# Nanobody design against a bacterial DUF2442 protein

The target is a bacterial DUF2442 domain-containing protein: MKLHKVKEVSVLPGLRLSVQFANCTTKIYDTAPLIRCLPAFAALEDEVLFGSVEVNQGGDGTVWNDELDLPCDEL

The starting nanobody, numbered sequentially along its chain, is: QVQLVESGGGLAQAGGSLRLSCAASGRTSSIGIMAWFRQPPGKEREFVAAGGWRSPRTYYADSVKGRFTISRDNAKNTVYLQMNSLKPEDTAVYYCAALTLLLDPVSNELVYWGQGTQVTVSS

Computed backbone of the complex, before any changes:
């Protein structure tokens, strides 16, 4: 099974992310449930921190800092 | 669609241990994060622990740090919660949750929930 790596991430309004994979597929993530339900992620309501998102090392997801990431997979 | 089935709950003595399991089926490749929540009697559901489906990062509520450990076996599509040093205040219905967080035309759900399993800790 081959997982396509994350190529690019963009911030969308409403705590959403547009994640583009190496196979040109794009997925839209709504992070509001993550932020609302998991206390460690509550800091992401800060627009500056949320906007700092990057593709993680290895291309397996997105990352905001050493403590907060979101795995993203495409088959 | 993702289906979750919890098991492993029951009665324990204070200081004892239990291991909960959450078996996932269906579109499990869409899962980003697996989490455990609990609802104590007469209280709202509260966060317990979470971990990435394909990431080693884990998160714990302060009340369970050092006592509970989340783990997974991806070959079995199963997430575990090892609960040690149990206390009466750990008494609750424990729920497994799968956070896909995906907005796509096929799926209408960002979070999938299991049915819950009762844990009762007596003093």
């Amino acid at each position: 099974m081959k997982l396509h790596k994350v190529k690019e991430v963009s911030v969308l309004p409403g705590l959403r992310l547009s994640v583009q994979f190496a196979n040109c597929t794009t997925k839209i993530y709504d992070t509001a449930p993550l932020i609302r339900c998991l206390p460690a992620f509550a800091a992401l309501e800060d627009e500056v921190l949320f906007g700092s998102v990057e593709v993680n090392q290895g291309g397996d997801g997105t990352v905001w800092n050493d403590e907060l990431d979101l795995p993203c997979d495409e088959l | 669609q993702v289906q979750l089935v919890e098991s492993g709950g029951g009665l324990a003595q204070a200081g004892g241990s239990l291991r909960l399991s959450c078996a996932a089926s269906g579109r499990t490749s869409s899962i980003g994060i697996m989490a455990w929540f609990r609802q104590p009697p007469g209280k709202e559901r509260e966060f317990v622990a979470a971990g990435g489906w394909r990431s080693p990062r884990t998160y714990y509520a302060d009340s369970v740090k050092g006592r509970f450990t989340i783990s997974r076996d991806n070959a079995k599509n199963t997430v575990y919660l090892q609960m040690n040093s149990l206390k009466p205040e750990d008494t609750a219905v424990y729920y497994c949750a799968a956070l896909t967080l995906l907005l796509d035309p096929v799926s209408n759900e960002l979070v999938y929930w299991g049915q819950g399993t009762q844990v009762t800790v007596s003093s």

All structures and binding outcomes here are computed predictions, not laboratory measurements.

## CDR3 along the target's strand

The first variant changes the binder's Gly32 to Arg in CDR1 and Leu101 to Phe in CDR3. Gly32 only grazes target Pro71, while Leu101 pairs its backbone with target Asp30 and packs against Pro33, Leu34 and Leu70. Predicted binding is about the same, so the starting design remains the baseline. The pose shifts: Arg32 reaches target Glu74 and Leu75, and Phe101 keeps Asp30 and Leu34. The binder's Arg54 and Arg57 lose contacts, which may offset the gains.

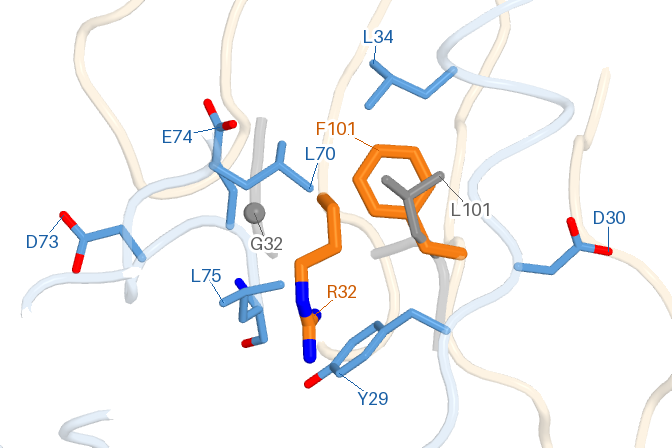
Leu101 to Phe and Gly32 to Arg with target Asp30, Leu34, Glu74 and Leu75, showing old side chains in gray, new ones in orange and target residues in blue. In every panel, a dashed line is a polar contact in that particular model; some don't hold up in repeat predictions, and the text doesn't count them.

Next comes Leu103 to Tyr. This CDR3 leucine pairs its backbone with target Ile28 and rests its side chain on Ile28 and Asp30. The variant is predicted to bind more weakly and is set aside. Tyrosine keeps the Ile28 contacts but leaves Asp30, and the binder's Leu101 loses target Leu70. A flat ring probably fits this strand surface less well than a branched side chain.

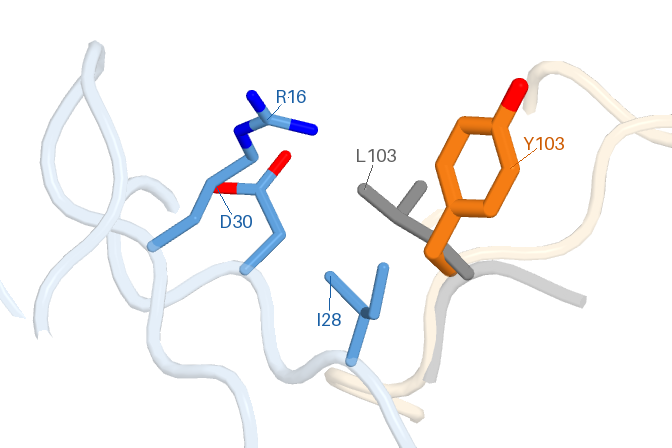
Leu103 to Tyr beside target Arg16, Ile28 and Asp30.

Leu103 to Trp is paired with Ser55 to Ile, at a CDR2 position that lies loosely near target Asp69 and Pro71. The pair is predicted to bind more weakly. Ile55 packs on target Asp60 and Pro71, while Trp103 brings the same losses as tyrosine. The repetition suggests that large rings suit position 103 poorly, although Ile55 may share the cost.

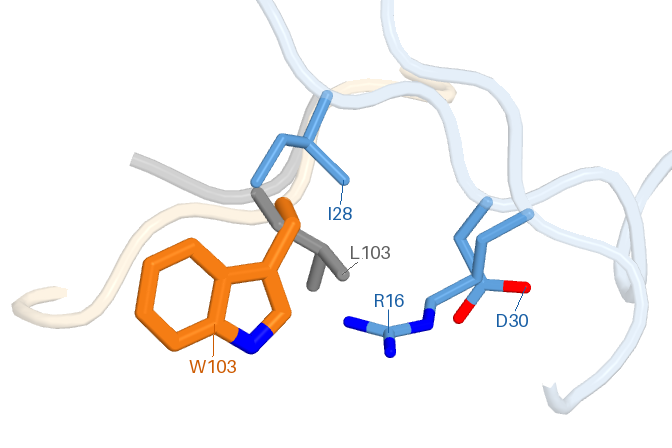
Leu103 to Trp beside target Arg16, Ile28 and Asp30.

## The helical patch and its surroundings

Arg54 to Tyr and Leu99 to Met alter a CDR2 salt bridge with target Asp73 and a CDR3 contact with Leu34. Predicted binding hardly moves, and the baseline stands. Tyr54 packs against Asp73 without the charge pairing, and Met99 spreads over target Leu34, Cys37 and Leu38. Broader hydrophobic contact may balance the lost salt bridge, or both changes may matter little.

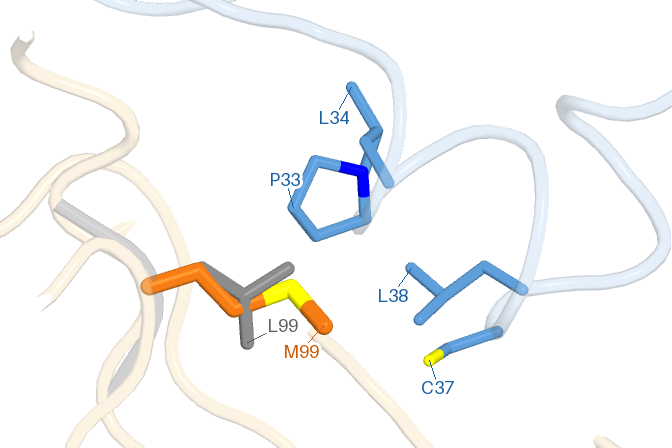
Leu99 to Met with target Pro33, Leu34, Cys37 and Leu38.

In CDR1, Ser29 to Ala removes a hydroxyl from a residue resting on target Leu75. This variant is predicted to bind about as tightly as the baseline and is not kept. Alanine makes the same contact, so the hydroxyl appears dispensable.

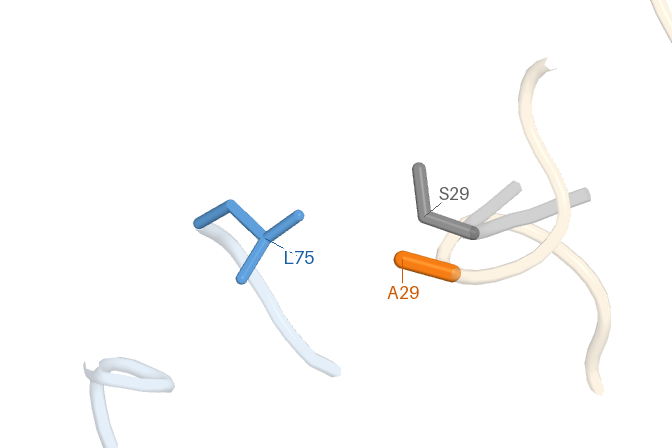
Ser29 to Ala next to target Leu75.

Leu99 to Tyr and Leu101 to Phe replace two leucines that both lean on target Leu34. The result is predicted to bind much more weakly. Tyr99 touches target Pro33, Leu34 and Leu38, and Phe101 packs on Tyr29, Leu34 and Leu70, but the binder's framework Phe37 loses target Cys37. Phe101 appeared earlier without an overall penalty, so the likely trouble is a polar hydroxyl in a hydrophobic patch, or crowding between the two rings.

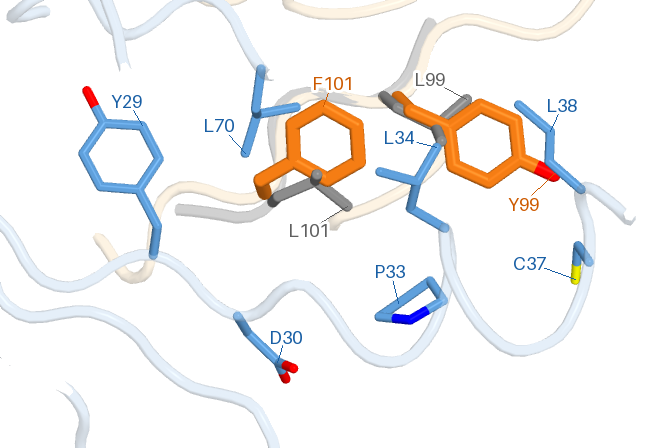
Leu99 to Tyr and Leu101 to Phe with target Tyr29, Pro33, Leu34, Leu38 and Leu70.

Ser55 to His and Arg57 to Lys both fall in CDR2. Ser55 makes little contact, whereas Arg57 hydrogen-bonds to the backbone of target Asp66, packs on Glu67 and forms a salt bridge with Asp69. Predicted binding is essentially unchanged, and neither change is kept. His55 rests on target Pro71, and Lys57 retains Asp66 and Glu67 without the salt bridge. Another long, positive side chain can apparently serve beside this acidic stretch.

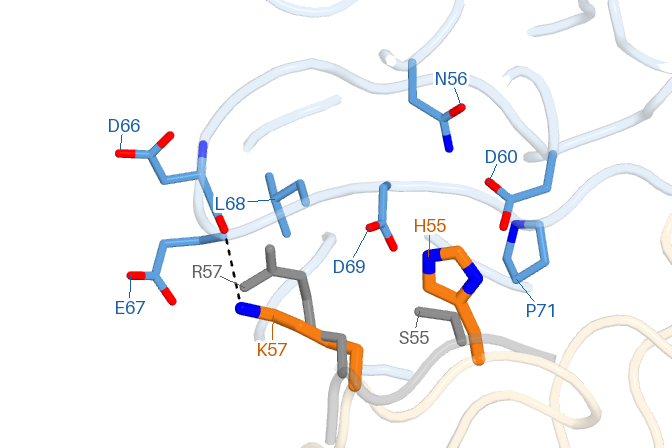
Ser55 to His and Arg57 to Lys with target Asp66, Glu67, Asp69 and Pro71.

## Around target Pro71 and Tyr29

Gly32 to Ser adds a small polar side chain where the binder barely meets target Pro71. The variant is predicted to bind more tightly and becomes the baseline. Ser32 forms a hydrogen bond to the backbone of Pro71. Since this is the only change, the gain belongs to it, probably because serine reaches that backbone without disturbing its neighbors.

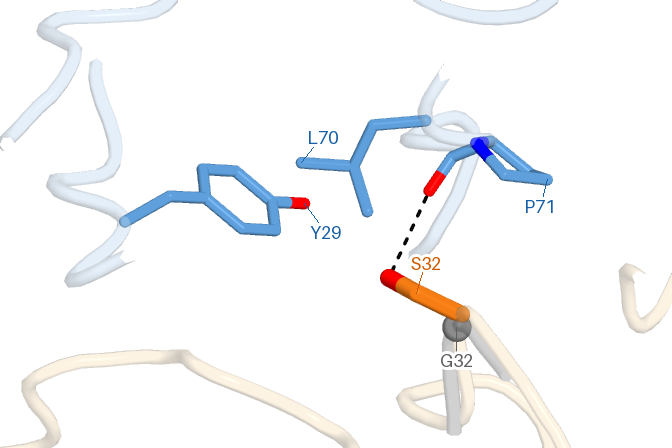
Gly32 to Ser with target Tyr29, Leu70 and Pro71.

Leu102 to Asp puts a charge on a CDR3 residue that packs against target Lys27 and Tyr29. The new design is predicted to bind more weakly and is dropped. Asp102 forms a salt bridge with Lys27 but gives up Tyr29, and the pose shifts, costing the binder's Ser32 and Arg57 their hydrogen bonds. An exposed charge pair seems a poor trade for hydrophobic packing here.

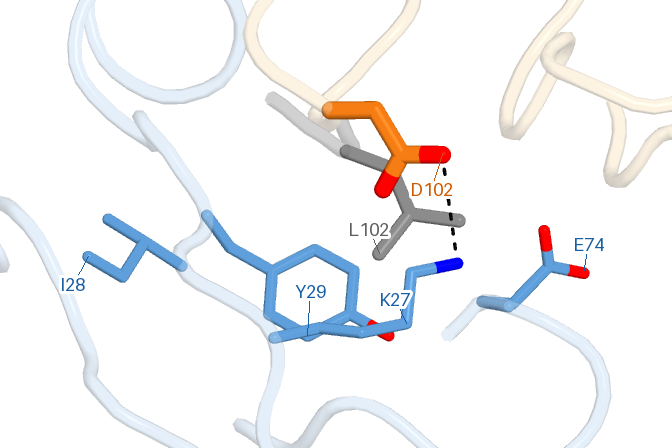
Leu102 to Asp with target Lys27, Ile28 and Tyr29.

Arg57 to Asn comes with Thr100 to Ile. The arginine spans target Asp66, Glu67 and Asp69, while the threonine only brushes Tyr29. Together, the changes are predicted to make the nanobody bind much more weakly. In a shifted pose, Asn57 hydrogen-bonds to target Asp69 and touches Pro71, Ile100 finds little to pack on, and Ser32 loses its hydrogen bond. Asparagine may lack the reach and charge that let lysine stand in, though Ile100 could also contribute.

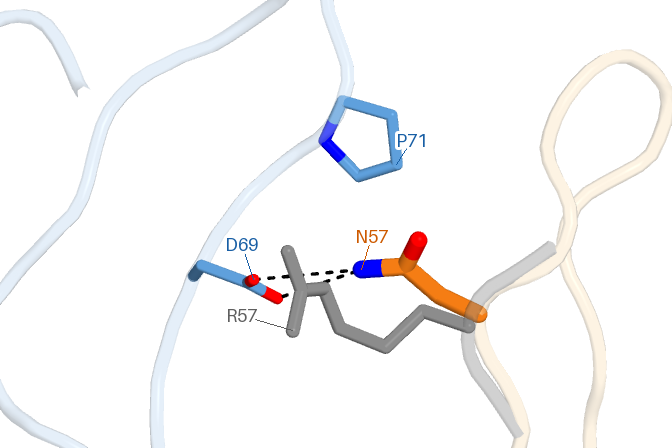
Arg57 to Asn with target Asp69 and Pro71, the old binder overlaid on the new pose.

Ser32 to Gln and Arg57 to Gly replace the residues that hydrogen-bond to the backbones of target Pro71 and Asp66, respectively. This variant, too, is predicted to bind much more weakly. Gln32 packs on target Tyr29 instead, and Gly57 has no stable contact. Two polar anchors disappear at once, so their separate costs are unknown.

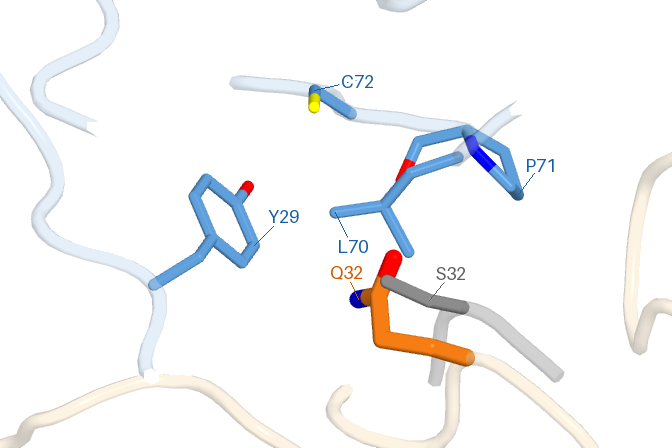
Ser32 to Gln with target Tyr29, Leu70, Pro71 and Cys72.

## The CDR3 flanks and the CDR2 turn

The next variant changes Leu99 to Phe and Leu103 to Thr. In the baseline, Leu99 touches target Leu34, and Leu103 lies against Arg16, Ile28 and Asp30. The combination is predicted to bind more tightly and takes over as the baseline. Phe99 covers target Pro33, Leu34, Cys37 and Leu38, and the binder's Ile33 joins it on Leu34. Thr103 keeps the backbone pairing and the Asp30 contact, and adds a side-chain hydrogen bond to the Ile28 backbone. Either change could supply the gain. Unlike the earlier Tyr99, this ring has no hydroxyl to bury and no Phe101 beside it.

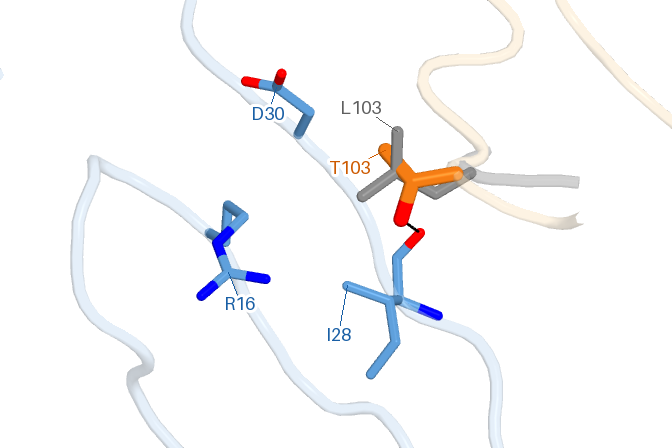
Leu103 to Thr with target Arg16, Ile28 and Asp30.

Ser32 to Asp and Ser55 to Ile replace one serine bonded to target Pro71 and another lying loosely near Asp69 and Pro71. This design is predicted to bind much more weakly. Asp32 makes only glancing contacts, Ile55 again packs on target Asp60 and Pro71, and the binder's Tyr59 loses its hydrogen bond to Glu67. A charged aspartate cannot donate a hydrogen bond as serine does, a plausible cost, although Ile55 has now appeared in two weaker predictions.

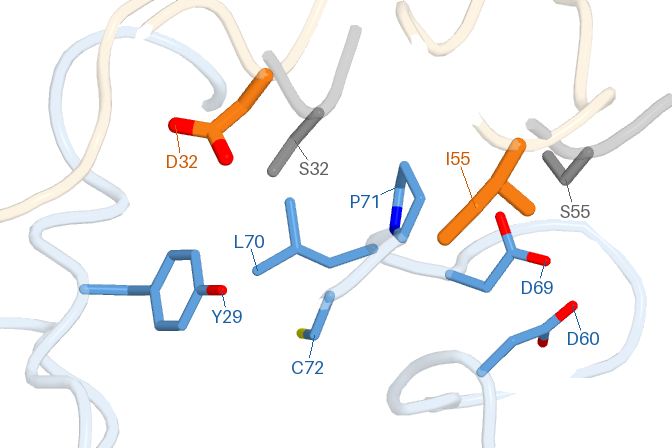
Ser32 to Asp and Ser55 to Ile with target Tyr29, Asp60, Asp69 and Pro71.

Pro56 to Gly alters a CDR2 residue with no stable target contact, and Thr103 to Leu removes the hydroxyl bonded to target Ile28. The variant is predicted to bind more tightly, making it the new baseline. Leu103 again packs on Ile28 and Asp30. Gly56 itself hardly meets the target, but the binder's Ser55 now hydrogen-bonds to target Asp60, and Arg57 packs on Asp66. Glycine may let the loop settle closer, though its effect is not separated from that of leucine.

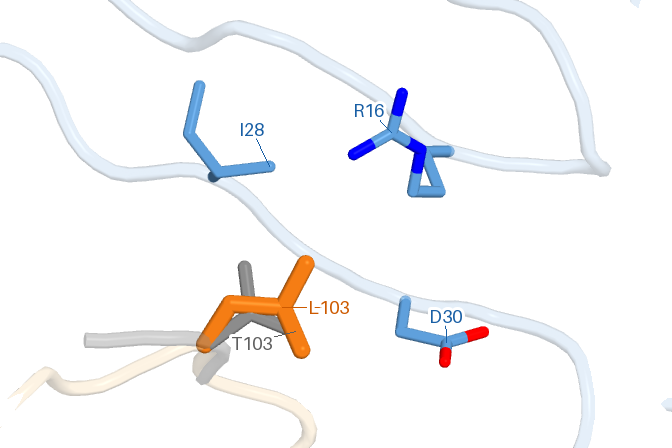
Thr103 to Leu with target Arg16, Ile28 and Asp30.

## CDR1 and CDR2 on the acidic face

Ile31 to Lys changes a CDR1 residue that grazes target Asp73, and Ser55 to Trp replaces the serine bonded to Asp60. The pair is predicted to bind much more weakly. Lys31 gains a salt bridge with target Asp60 and contacts with Pro71, Cys72 and Asp73, while Trp55 scarcely engages. The binder's Ser32 hydrogen bond and Arg54 salt bridge both vanish, suggesting that the new contacts displace more useful ones.

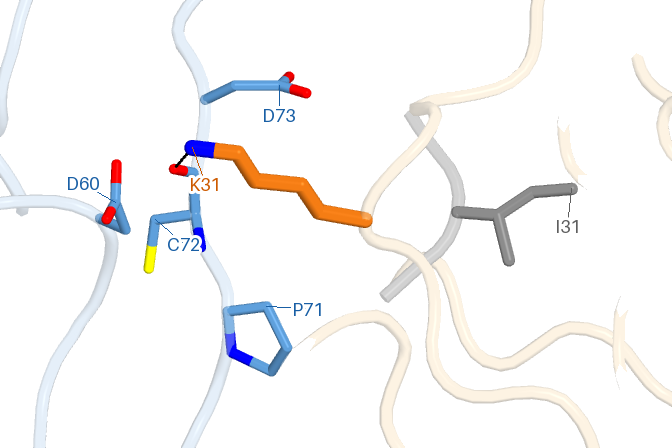
Ile31 to Lys with target Asp60, Pro71, Cys72 and Asp73, the old binder overlaid on the new pose.

Arg57 to Val and Tyr59 to Val shorten two CDR2 side chains. Arg57 lies along target Asp66, Glu67 and Asp69, while Tyr59 packs on Ala40 and Phe41 and hydrogen-bonds to the backbones of Glu67 and Asp69. The shortened design is predicted to bind much more weakly. Val57 barely reaches the target, and Val59 retains only Ala40. Valine probably lacks both the length and the polar groups these sites need.

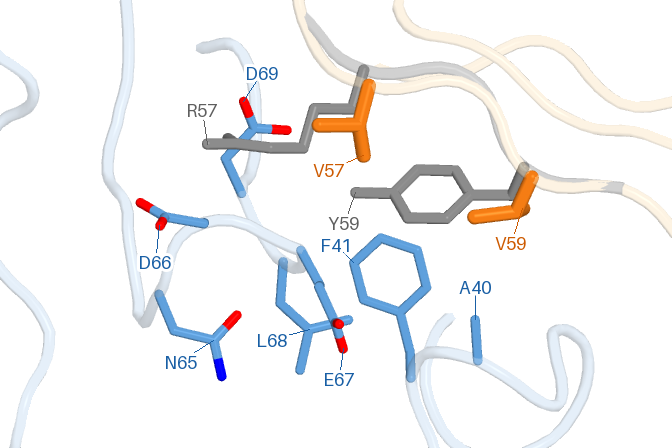
Arg57 to Val and Tyr59 to Val with target Ala40, Phe41, Asp66, Glu67 and Asp69.

Gly52 to Ile and Arg54 to Met replace a glycine just brushing target Pro71 and the arginine paired with Asp73. The variant is predicted to bind much more weakly, and the baseline holds. Both new residues pack on Pro71, and Ile52 also meets target Phe41, but the binder's Ser29, Ile33 and Ser55 lose contacts. Tyr54 earlier gave up the salt bridge with little overall effect, so crowding by Ile52 or the complete loss of Asp73 contact seems a likelier cause.

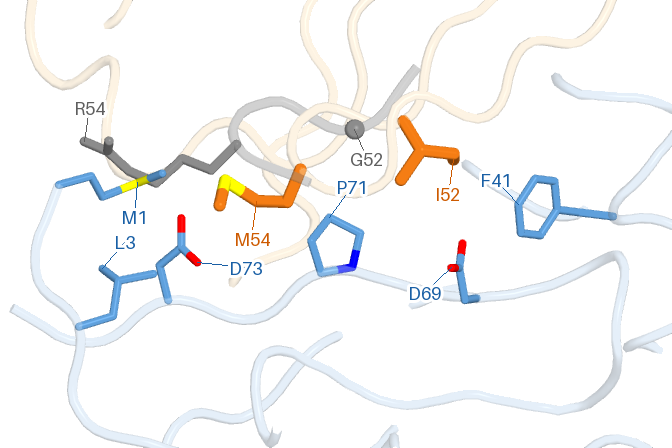
Gly52 to Ile and Arg54 to Met with target Phe41, Pro71 and Asp73.

## The interface as a whole

The best design carries Gly32 to Ser, Pro56 to Gly and Leu99 to Phe. It has a confidently modelled interface and is predicted to bind much more tightly than the starting nanobody.

Its sequence is: QVQLVESGGGLAQAGGSLRLSCAASGRTSSISIMAWFRQPPGKEREFVAAGGWRSGRTYYADSVKGRFTISRDNAKNTVYLQMNSLKPEDTAVYYCAAFTLLLDPVSNELVYWGQGTQVTVSS

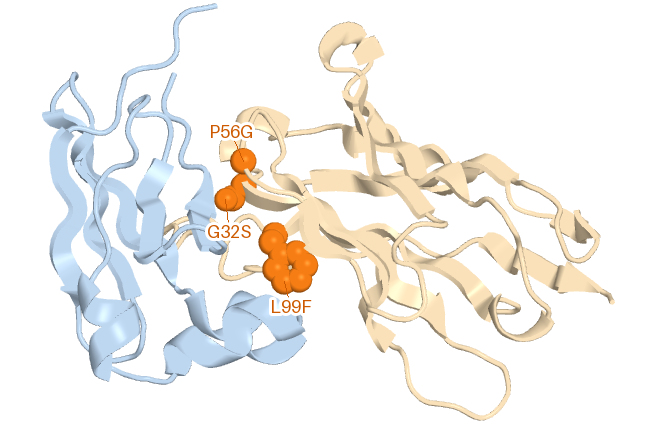
The final complex, with the target in pale blue, the binder in pale orange and side chains that differ from the start as orange spheres.

The predictions favor hydrophobic cover over target Pro33, Leu34, Cys37, Leu38 and Pro39, supplied by the binder's Phe99, Leu101, Phe37 and Phe47, with help from Ala50, Leu110 and Val111. Along the target's strand, they favor backbone pairing from binder positions 101 and 103, leucine at 102, and a modest side chain such as leucine or threonine at 103.

On the acidic face, they favor a long, positive residue at binder position 57, tyrosine at 59, and a residue at 54 that stays on target Asp73. Small residues suit the nearby loops: serine at 32 for the target's Pro71 backbone, serine at 55 for its Asp60, and glycine at 52 and 56.

The predictions argue against large rings at binder position 103 and aspartate at 102. With less certainty, since these changes came in pairs, they also disfavor tyrosine at 99, short side chains at 57 and 59, aspartate or glutamine at 32, lysine at 31, isoleucine at 52, and isoleucine or tryptophan at 55. A new contact, even a salt bridge, is seldom predicted to help when it costs the hydrogen bonds already in place.